Designing an antibody Fv against a heavy-metal-associated domain

The most distinctive residue at this site is a loop cysteine, the first in a Cys-x-x-Cys motif, flanked by a lysine and a glutamate. It belongs to the target, a heavy-metal-associated domain-containing protein from Bacillota, possibly represented here by just one domain.

Target sequence: MKKKVVVVGMKCENCAKHIKEAISNVEGVTSADINISNKSVIVETNTEVSDEAIKLAVNSEKYKVVEIETI

Starting Fv: VH: QVQLVQSGAEVKKPGSSVKVSCKASGGSFSGYYIHWVRQAPGQGLEWMGGIDPDDGFTDYNQRFKGRVTITADESTSTAYMELSSLRSEDTAVYYCARETYLGGVSYYVGYWGQGTLVTVSS VL: DIVMTQTPLSLSVTPGQPASISCRSSQSLYVYGDFSFLHWYLQKPGQSPQLLIYFASNRESGVPDRFSGSGSGTDFTLKISRVEAEDVGVYYCMQDLQFPFTFGQGTKLEIK

A model of the two together, with the target as the first chain:
Amino acid sequence: MKKKVVVVGMKCENCAKHIKEAISNVEGVTSADINISNKSVIVETNTEVSDEAIKLAVNSEKYKVVEIETI
Amino acid sequence: QVQLVQSGAEVKKPGSSVKVSCKASGGSFSGYYIHWVRQAPGQGLEWMGGIDPDDGFTDYNQRFKGRVTITADESTSTAYMELSSLRSEDTAVYYCARETYLGGVSYYVGYWGQGTLVTVSS
Amino acid sequence: DIVMTQTPLSLSVTPGQPASISCRSSQSLYVYGDFSFLHWYLQKPGQSPQLLIYFASNRESGVPDRFSGSGSGTDFTLKISRVEAEDVGVYYCMQDLQFPFTFGQGTKLEIK
């Protein structure tokens, strides 16, 4: 449904664009809305999407998912 | 321990360009943003921009729109900042700085170069 | 841009006495957990800035324990419990929550 994803390392519009693209490519994700100020992404899905799928898409040397909350 | 060594002081005329180098040694250069910060005489610190040396991805302060170019050469562990269309107001000490990574996912600017004085005068 | 406001802009302190520097941000620097994206730097005369405190309250390695940071959200404080001659310089707060990174105006600390 909806998840709030908190990502460390997202400090700029270009960082946000990369993370949005990564999350949007996860199967079942229909939208990803970035908020740089609070380091969050609101992820909407039309099917069950696991927290691990989101982490796998985002996590790297530069970015790390530190919290996922179903809202 | 990483050490950032910058190129020497420069005297430039208005309208010209300057390119300052920043070489990392004694530690890892890749995987960390390199930032550029300047300080006009008697003034505070102003962030200019930064680069991820792994993919060349850059971010700039809009106050310098179109005048600053930041690049990196992974093979020499060196970052560069070029400022064009110089004015007297660009007279400043220019610092490179590297993020540090301690305790997992936390990044913050922890290492600074010695600074490079750029003087712009006619 | 996030505006960082320091007070006072200068301090003159008798050696051995405490000092306190305030930093306020135009928006909250708090994101999650116990992290506020606020850091403190000291620039000693003729030197580059050096990191003192990261994430509001954590002392960098090698920084004496007379330095402490506190606060969260928009209000932050750097304290020196007993000022020494080596503490002379300009103190800056800086936010790295988002680009552009922004610094406070600086607080010049002098010994009287």

HC and LC mark the binder's heavy and light chains, numbered sequentially rather than by an antibody scheme. All structures and effects below are computed, and none has been checked by experiment. Each round mutates the parent sequence, meaning the best design so far.

Round 1 tries HC p.Asp52Phe + HC p.Phe57Asn + LC p.Asp96Ser, removing two acids and relocating an aromatic ring within CDR-H2. The starting Fv has no reliable pose, so the old residues have no assignable contacts. Predicted affinity decreases. The variant cannot be placed reliably either, leaving the loss unexplained.

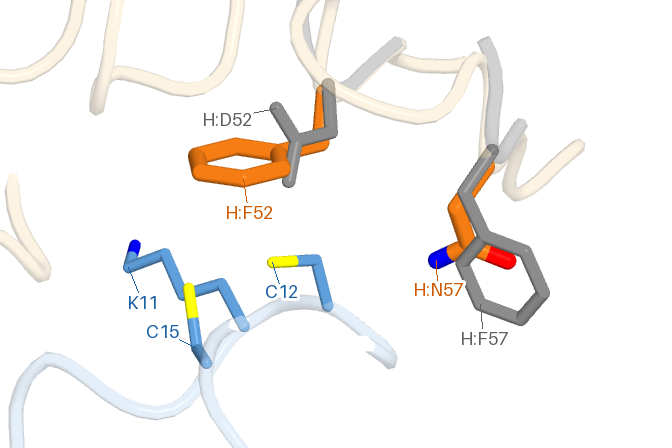
HC p.Asp52Phe + HC p.Phe57Asn near target Lys11, Cys12 and Cys15, with the old binder overlaid on the new pose, old side chains gray, new ones orange and target residues blue. In every panel, a dashed line is a polar contact in that particular model; the text counts only contacts that most of the models share.

Round 2 applies HC p.Asp59Trp + LC p.Asp96Ser + LC p.Leu97Glu to the same unplaced start, adding bulk to CDR-H2 and shifting an acid along CDR-L3. The set is predicted to be deleterious, and again no dependable pose emerges.

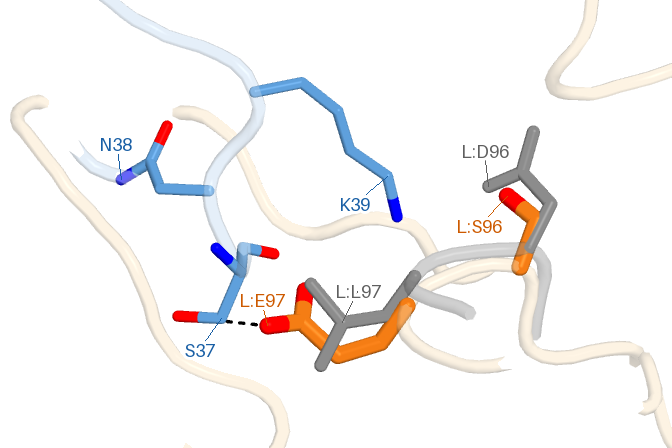
LC p.Asp96Ser + LC p.Leu97Glu near target Ser37, Asn38 and Lys39, with the old binder overlaid on the new pose.

Round 3 rebuilds the starting CDR-H2 with HC p.Asp52Trp + HC p.Asp55Tyr + HC p.Phe57Lys, trading two acids for aromatics and adding a positive charge. This is expected to reduce affinity. The pose stays uncertain, though a more positive loop may suit this lysine-rich target poorly.

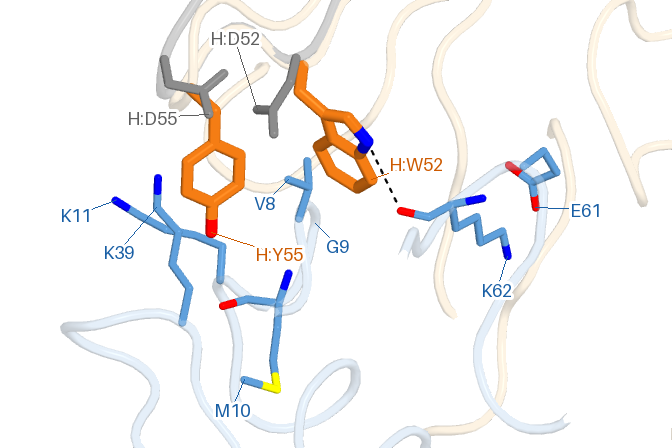
HC p.Asp52Trp + HC p.Asp55Tyr near target Lys11, Lys39, Glu61 and Lys62, with the old binder overlaid on the new pose.

Round 4 gives the start two hydroxyl groups through LC p.Phe37Tyr + LC p.Leu97Thr. Predicted affinity increases, and this becomes the parent sequence. A credible pose now appears: LC Tyr37 in CDR-L1 hydrogen-bonds to the backbone of target Gly9 and rests against target Lys11, while the LC Thr97 backbone hydrogen-bonds to target Lys39. Phenylalanine lacks the hydroxyl for that first bond, which offers a plausible reason, but neither mutation is tested alone.

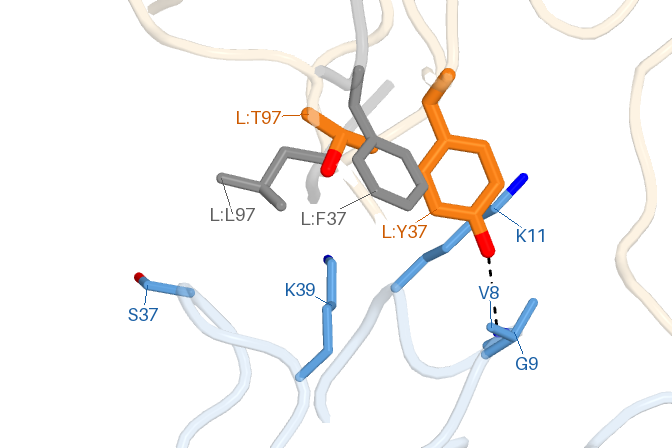
LC p.Phe37Tyr + LC p.Leu97Thr with target Gly9, Lys11 and Lys39.

Round 5 moves to CDR-H3 with HC p.Val105Met + HC p.Tyr107Phe. The valine grazes target Val8 and Lys64. The tyrosine lies against target Gly9, Lys11 and Lys62, hydrogen-bonding to the Gly9 backbone and, through its own backbone, to Lys11. The pair is predicted to be deleterious. The pose becomes unreliable, perhaps because the hydroxyl's bond to target Gly9 helps hold this arrangement.

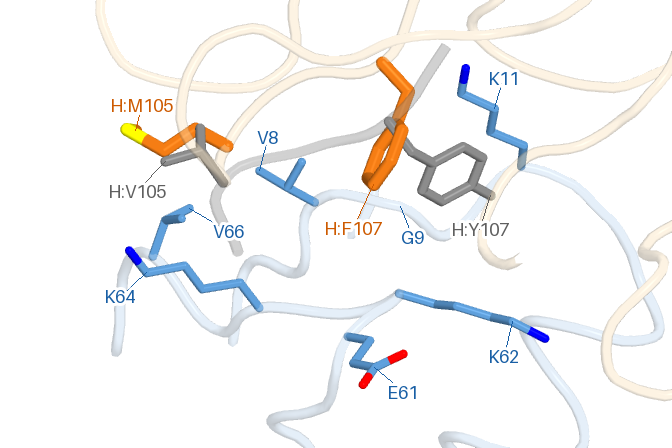
HC p.Val105Met + HC p.Tyr107Phe with target Gly9, Lys11, Lys62 and Lys64.

Round 6 combines HC p.Asp52Tyr + HC p.Gly104Met + LC p.Tyr37His. The aspartate forms a salt bridge with target Lys62, the glycine has no consistent partner, and the tyrosine holds target Gly9 and Lys11. Predicted affinity decreases sharply, and no trustworthy pose remains. Losing the charge pair and shortening the reach of LC position 37 could both contribute.

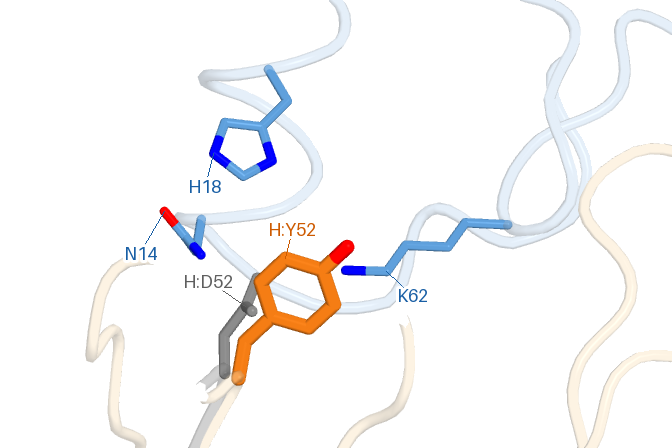
HC p.Asp52Tyr overlaid on the parent pose, near target Asn14, His18 and Lys62.

Round 7 tests HC p.Tyr101Lys + HC p.Val105Met in CDR-H3, where the tyrosine leans on target Glu61 and the valine brushes target Val8 and Lys64. The change is predicted to be about neutral, so the parent sequence stays. HC Met105 packs against target Lys64, while HC Lys101 finds no steady partner despite its potential to pair with an acid. The gain and loss may cancel. Tolerance of methionine here also points toward HC p.Tyr107Phe as the problem in round 5.

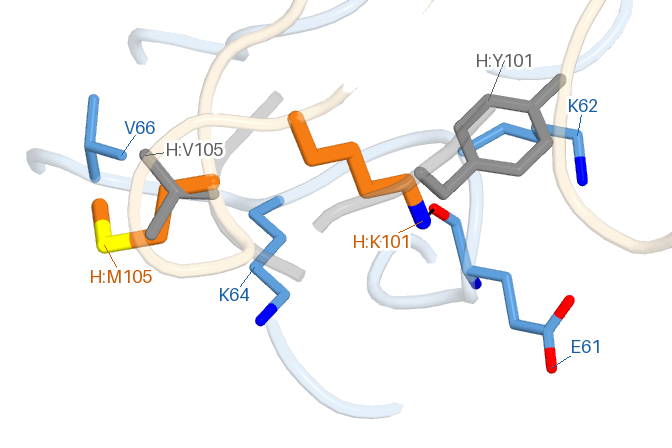
HC p.Tyr101Lys + HC p.Val105Met with target Glu61, Lys62 and Lys64.

Round 8 brings HC p.Phe57Leu + HC p.Asp59Asn + LC p.Tyr37Gln. The phenylalanine sits against target Asn14, the aspartate just reaches target Cys12, and the tyrosine engages target Gly9 and Lys11. Together the mutations are expected to reduce affinity greatly. The Fv loses its defined placement, possibly because glutamine cannot reproduce a rigid ring tipped with a hydroxyl.

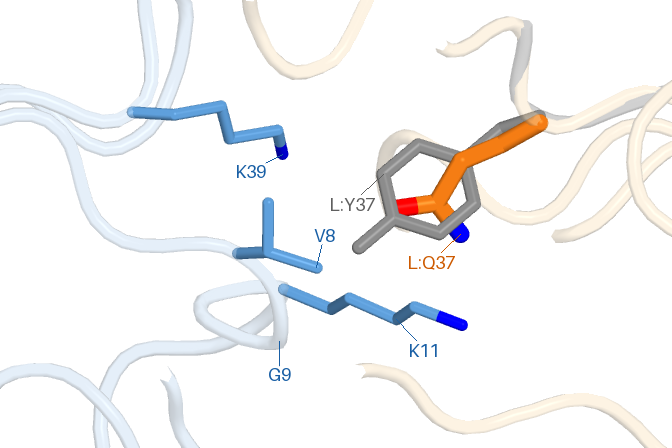
LC p.Tyr37Gln overlaid on the parent pose, near target Gly9 and Lys11.

Round 9 makes HC p.Asp55Val + HC p.Gly104Ala + LC p.Tyr32Phe. The aspartate hydrogen-bonds to target Asn14 and His18 on a helix, the glycine has no stable contact, and the CDR-L1 tyrosine covers target strand residues Val8 and Val66. Predicted affinity decreases, and the pose turns uncertain. Valine's inability to replace the helix hydrogen bonds is a reasonable suspect, although the other mutations may share the blame.

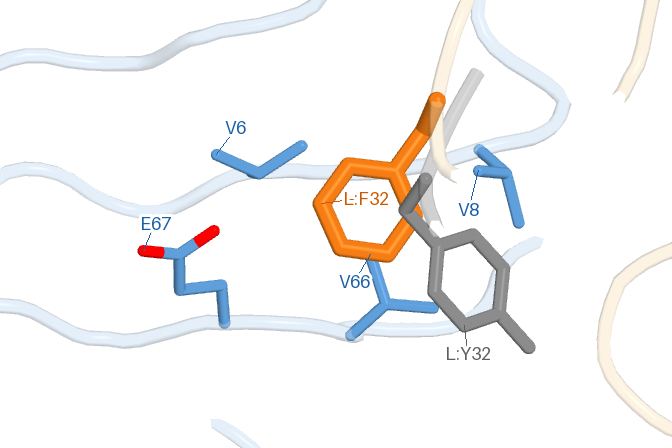
LC p.Tyr32Phe with target Val6, Val8, Val66 and Glu67.

Round 10 introduces HC p.Gly31Leu + LC p.Asp96Phe + LC p.Thr97Arg. The CDR-H1 glycine skims target Lys62, the aspartate holds target Lys11 by a salt bridge and a backbone hydrogen bond, and the threonine backbone bonds to target Lys39. This is predicted to be strongly deleterious. There is no dependable pose to inspect, but removing an acid and adding arginine beside target lysines probably spoils the charge match.

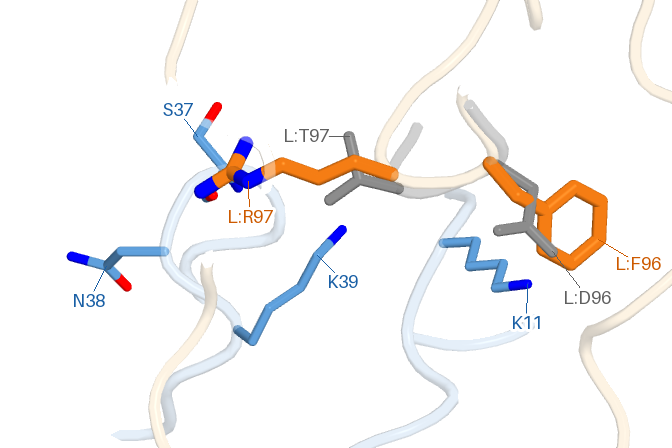
LC p.Asp96Phe + LC p.Thr97Arg overlaid on the parent pose, near target Lys11 and Lys39.

Round 11 tries HC p.Phe57Gly + HC p.Ser106Leu + LC p.Gln98Leu. The phenylalanine contacts target Asn14, the CDR-H3 serine grazes target Val8, and the CDR-L3 glutamine lightly touches target Lys11, Ser37 and Lys39. Predicted affinity increases substantially, and all three mutations are carried forward. LC Leu98 nestles against target Lys11, Ile36 and Lys39. Neither new HC residue has a steady contact, and LC Tyr32 lets go of target Val66. Lysine has a long hydrocarbon stem, so leucine plausibly fits a nonpolar patch here, though the HC mutations may help by reshaping their loops.

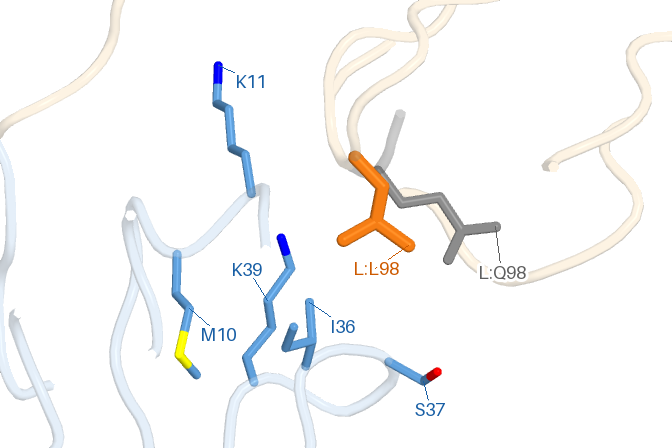
LC p.Gln98Leu with target Lys11, Ile36 and Lys39.

Round 12 applies HC p.Gly31Lys + HC p.Tyr33Trp + HC p.Tyr107Phe. In the new parent sequence, the two CDR-H1 residues lack steady contacts, and HC Tyr107 only brushes target Lys11 and Glu61. The combination is expected to enhance affinity and becomes the parent sequence. HC Lys31 forms a salt bridge with target Glu61, HC Trp33 covers target Cys12, and HC Phe107 lies against target Lys62. Any of these could contribute. Unlike in round 5, HC Tyr107 has no bond to target Gly9 to lose, which may be why phenylalanine is now acceptable.

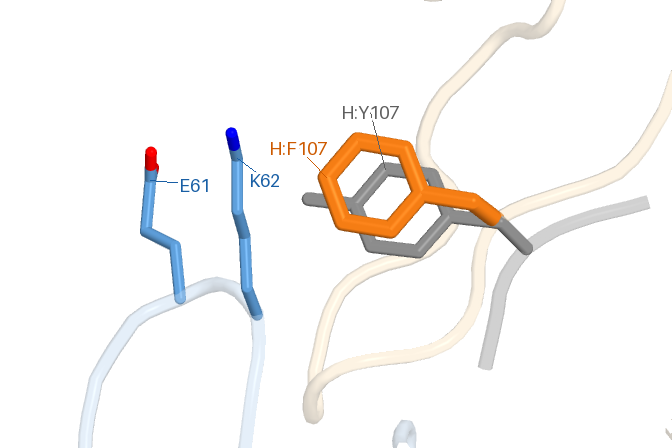
HC p.Tyr107Phe with target Glu61 and Lys62.

Round 13 enlarges two residues through HC p.Gly57Arg + HC p.Phe107Trp. The glycine just reaches target Asn14, and the phenylalanine rests on target Lys62. Predicted affinity decreases steeply. HC Trp107 packs against target Glu61 and Lys62 and bonds to the Glu61 backbone, while HC Arg57 hydrogen-bonds to target Tyr63 but sits close to the positive Lys62. HC Asp59 gains contact with target Cys12, and LC Thr97 loses its bonds to target Lys39. Repulsion and those lost bonds may outweigh the added contacts.

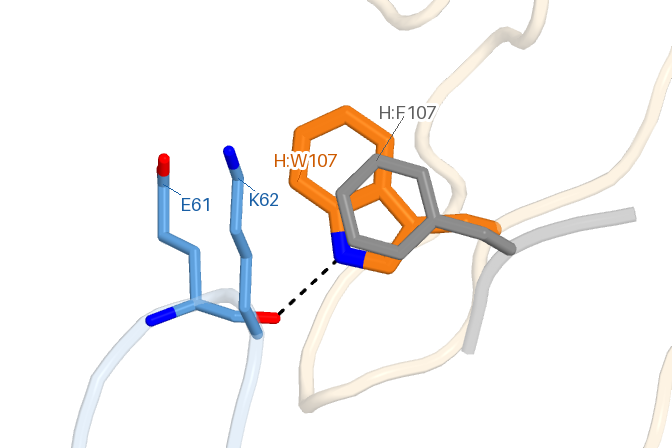
HC p.Phe107Trp with target Glu61 and Lys62.

Round 14 tests HC p.Gly104Pro + HC p.Phe107Tyr + LC p.Leu98Glu. The glycine has no regular partner, the phenylalanine meets target Lys62, and the leucine sits among target Lys11, Ile36 and Lys39. The set is predicted to be highly deleterious. LC Glu98 trades that packing for a salt bridge with target Lys39, HC Tyr107 stays on target Lys62, and HC Pro104 grazes target Ser60 and Glu61. Other contacts appear, including a hydrogen bond from HC Tyr101 to target Glu61, but HC Lys31 loses its salt bridge and HC Val105 leaves target Glu61 and Lys62. Lost leucine packing and a proline-induced shift in CDR-H3 are both plausible causes.

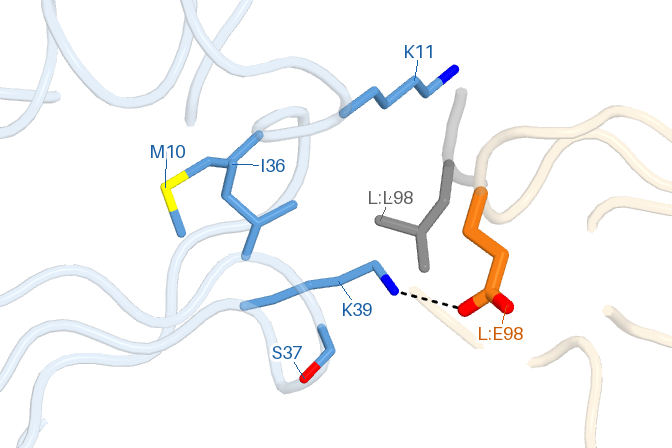
LC p.Leu98Glu with target Lys11, Ile36 and Lys39.

Round 15 pairs LC p.Tyr37Arg + LC p.Thr97Val. The tyrosine lies along target Lys11, and the threonine now bonds to target Lys39 through both backbone and side chain. Predicted affinity decreases markedly, leaving no reliable pose. Arginine probably repels target Lys11, and valine keeps the shape of threonine without its hydrogen-bonding hydroxyl.

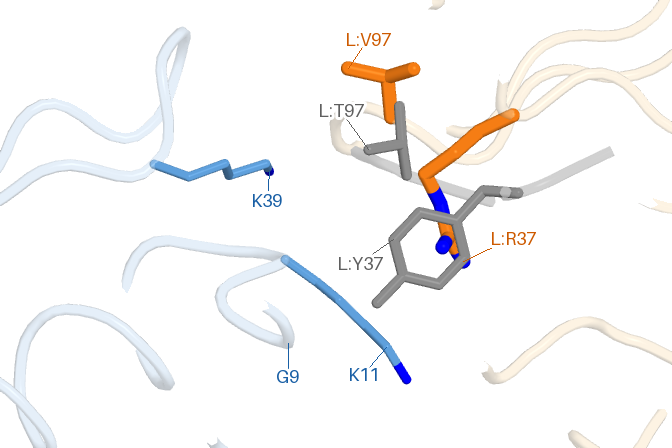
LC p.Tyr37Arg + LC p.Thr97Val with target Gly9, Lys11 and Lys39.

Round 16 makes HC p.Tyr101Trp + LC p.Val31Ile + LC p.Leu98Asn. The tyrosine contacts target Glu61, the CDR-L1 valine meets target Val8, and the leucine fills the patch around target Ile36. These mutations are expected to reduce affinity considerably. Neither enlarged residue keeps a steady contact, and LC Asn98 offers only a hydrogen bond to target Lys39. LC Thr97 loses its side-chain bond to that lysine, LC Phe99 stops packing against target Lys11, and HC Val105 exchanges target Glu61 for Val8. As in round 14, a polar contact seems a poor substitute for leucine's packing.

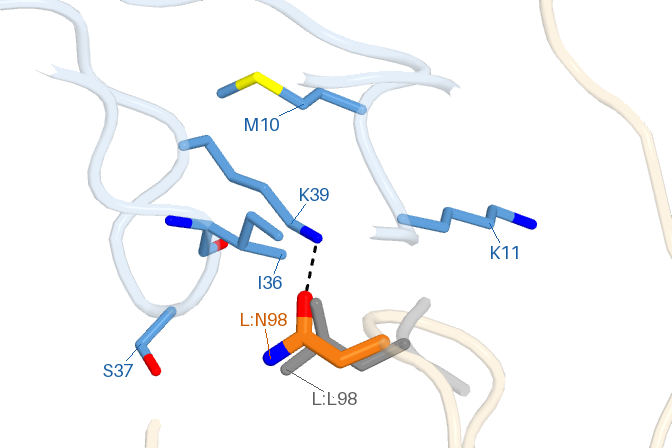
LC p.Leu98Asn with target Lys11, Ile36 and Lys39.

Round 17 tries LC p.Val31Trp + LC p.Tyr37Gln, replacing residues that rest on target Val8 and Lys11, respectively. A large decrease in predicted affinity follows. LC Trp31 spreads over target Val8, Gly9 and Lys11, while LC Gln37 hardly reaches Lys11. HC Asp59 gains contacts with target Cys12 and Glu13, but target Lys39 loses the LC Thr97 side-chain bond and the LC Leu98 packing. The bulky indole may displace the light chain while failing to make up for the tyrosine.

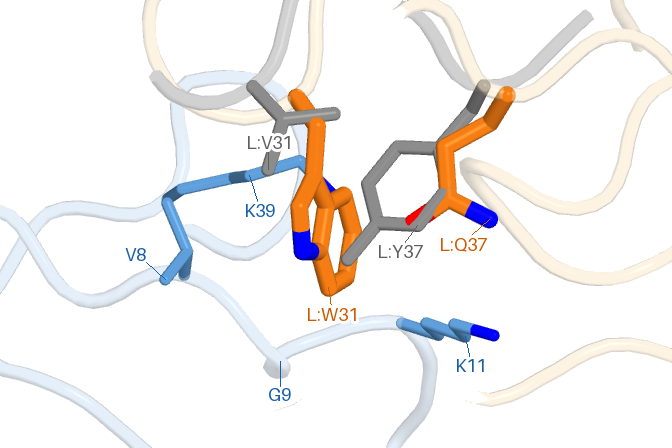
LC p.Val31Trp + LC p.Tyr37Gln with target Val8, Gly9, Lys11 and Lys39.

The best design overall comes from round 12 and carries the mutations of rounds 4, 11 and 12. Its predicted affinity is far above that of the start, and its interface is modelled with moderate confidence.

Final Fv: VH: QVQLVQSGAEVKKPGSSVKVSCKASGGSFSKYWIHWVRQAPGQGLEWMGGIDPDDGGTDYNQRFKGRVTITADESTSTAYMELSSLRSEDTAVYYCARETYLGGVLFYVGYWGQGTLVTVSS VL: DIVMTQTPLSLSVTPGQPASISCRSSQSLYVYGDFSYLHWYLQKPGQSPQLLIYFASNRESGVPDRFSGSGSGTDFTLKISRVEAEDVGVYYCMQDTLFPFTFGQGTKLEIK

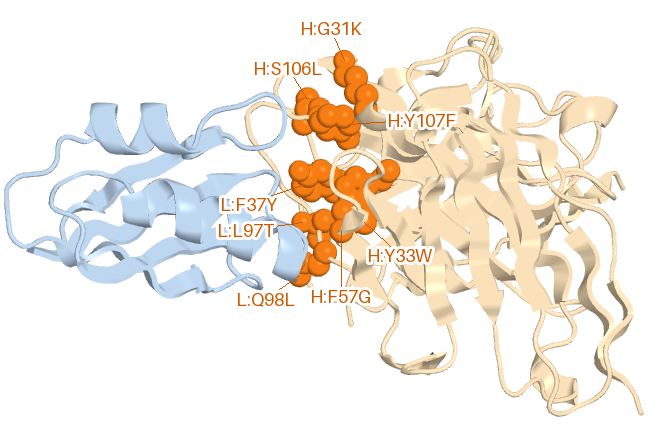
The whole final complex, with the target pale blue, the binder pale orange and side chains that differ from the start as orange spheres.

The predictions favor a binder that engages both the charged tips and the nonpolar stems of the target's lysines. Around target Lys11, that means an acid at LC Asp96 and aromatic rings at LC Tyr37 and LC Phe99, the latter adding a backbone hydrogen bond. Around target Lys39 and Ile36, it means a small hydroxyl-bearing residue at LC Thr97 and an aliphatic one at LC Leu98. LC Val31 and LC Tyr32 cover target Val8, with the tyrosine again reaching target Val66.

On the heavy chain, the favored arrangement pairs HC Asp52 with target Lys62, HC Lys31 with target Glu61, and HC Asp55 with target His18. Packing comes from HC Trp33 on target Cys12 and from HC Tyr101, Val105 and Phe107 along target Glu61 to Lys64. Because the mutations come in groups, each individual preference is an inference. With that caution, the predictions favor keeping LC Tyr37 and the interface acids, and avoiding arginine beside target lysines, polar residues at LC position 98, and extra bulk that comes at the cost of the hold on target Lys39.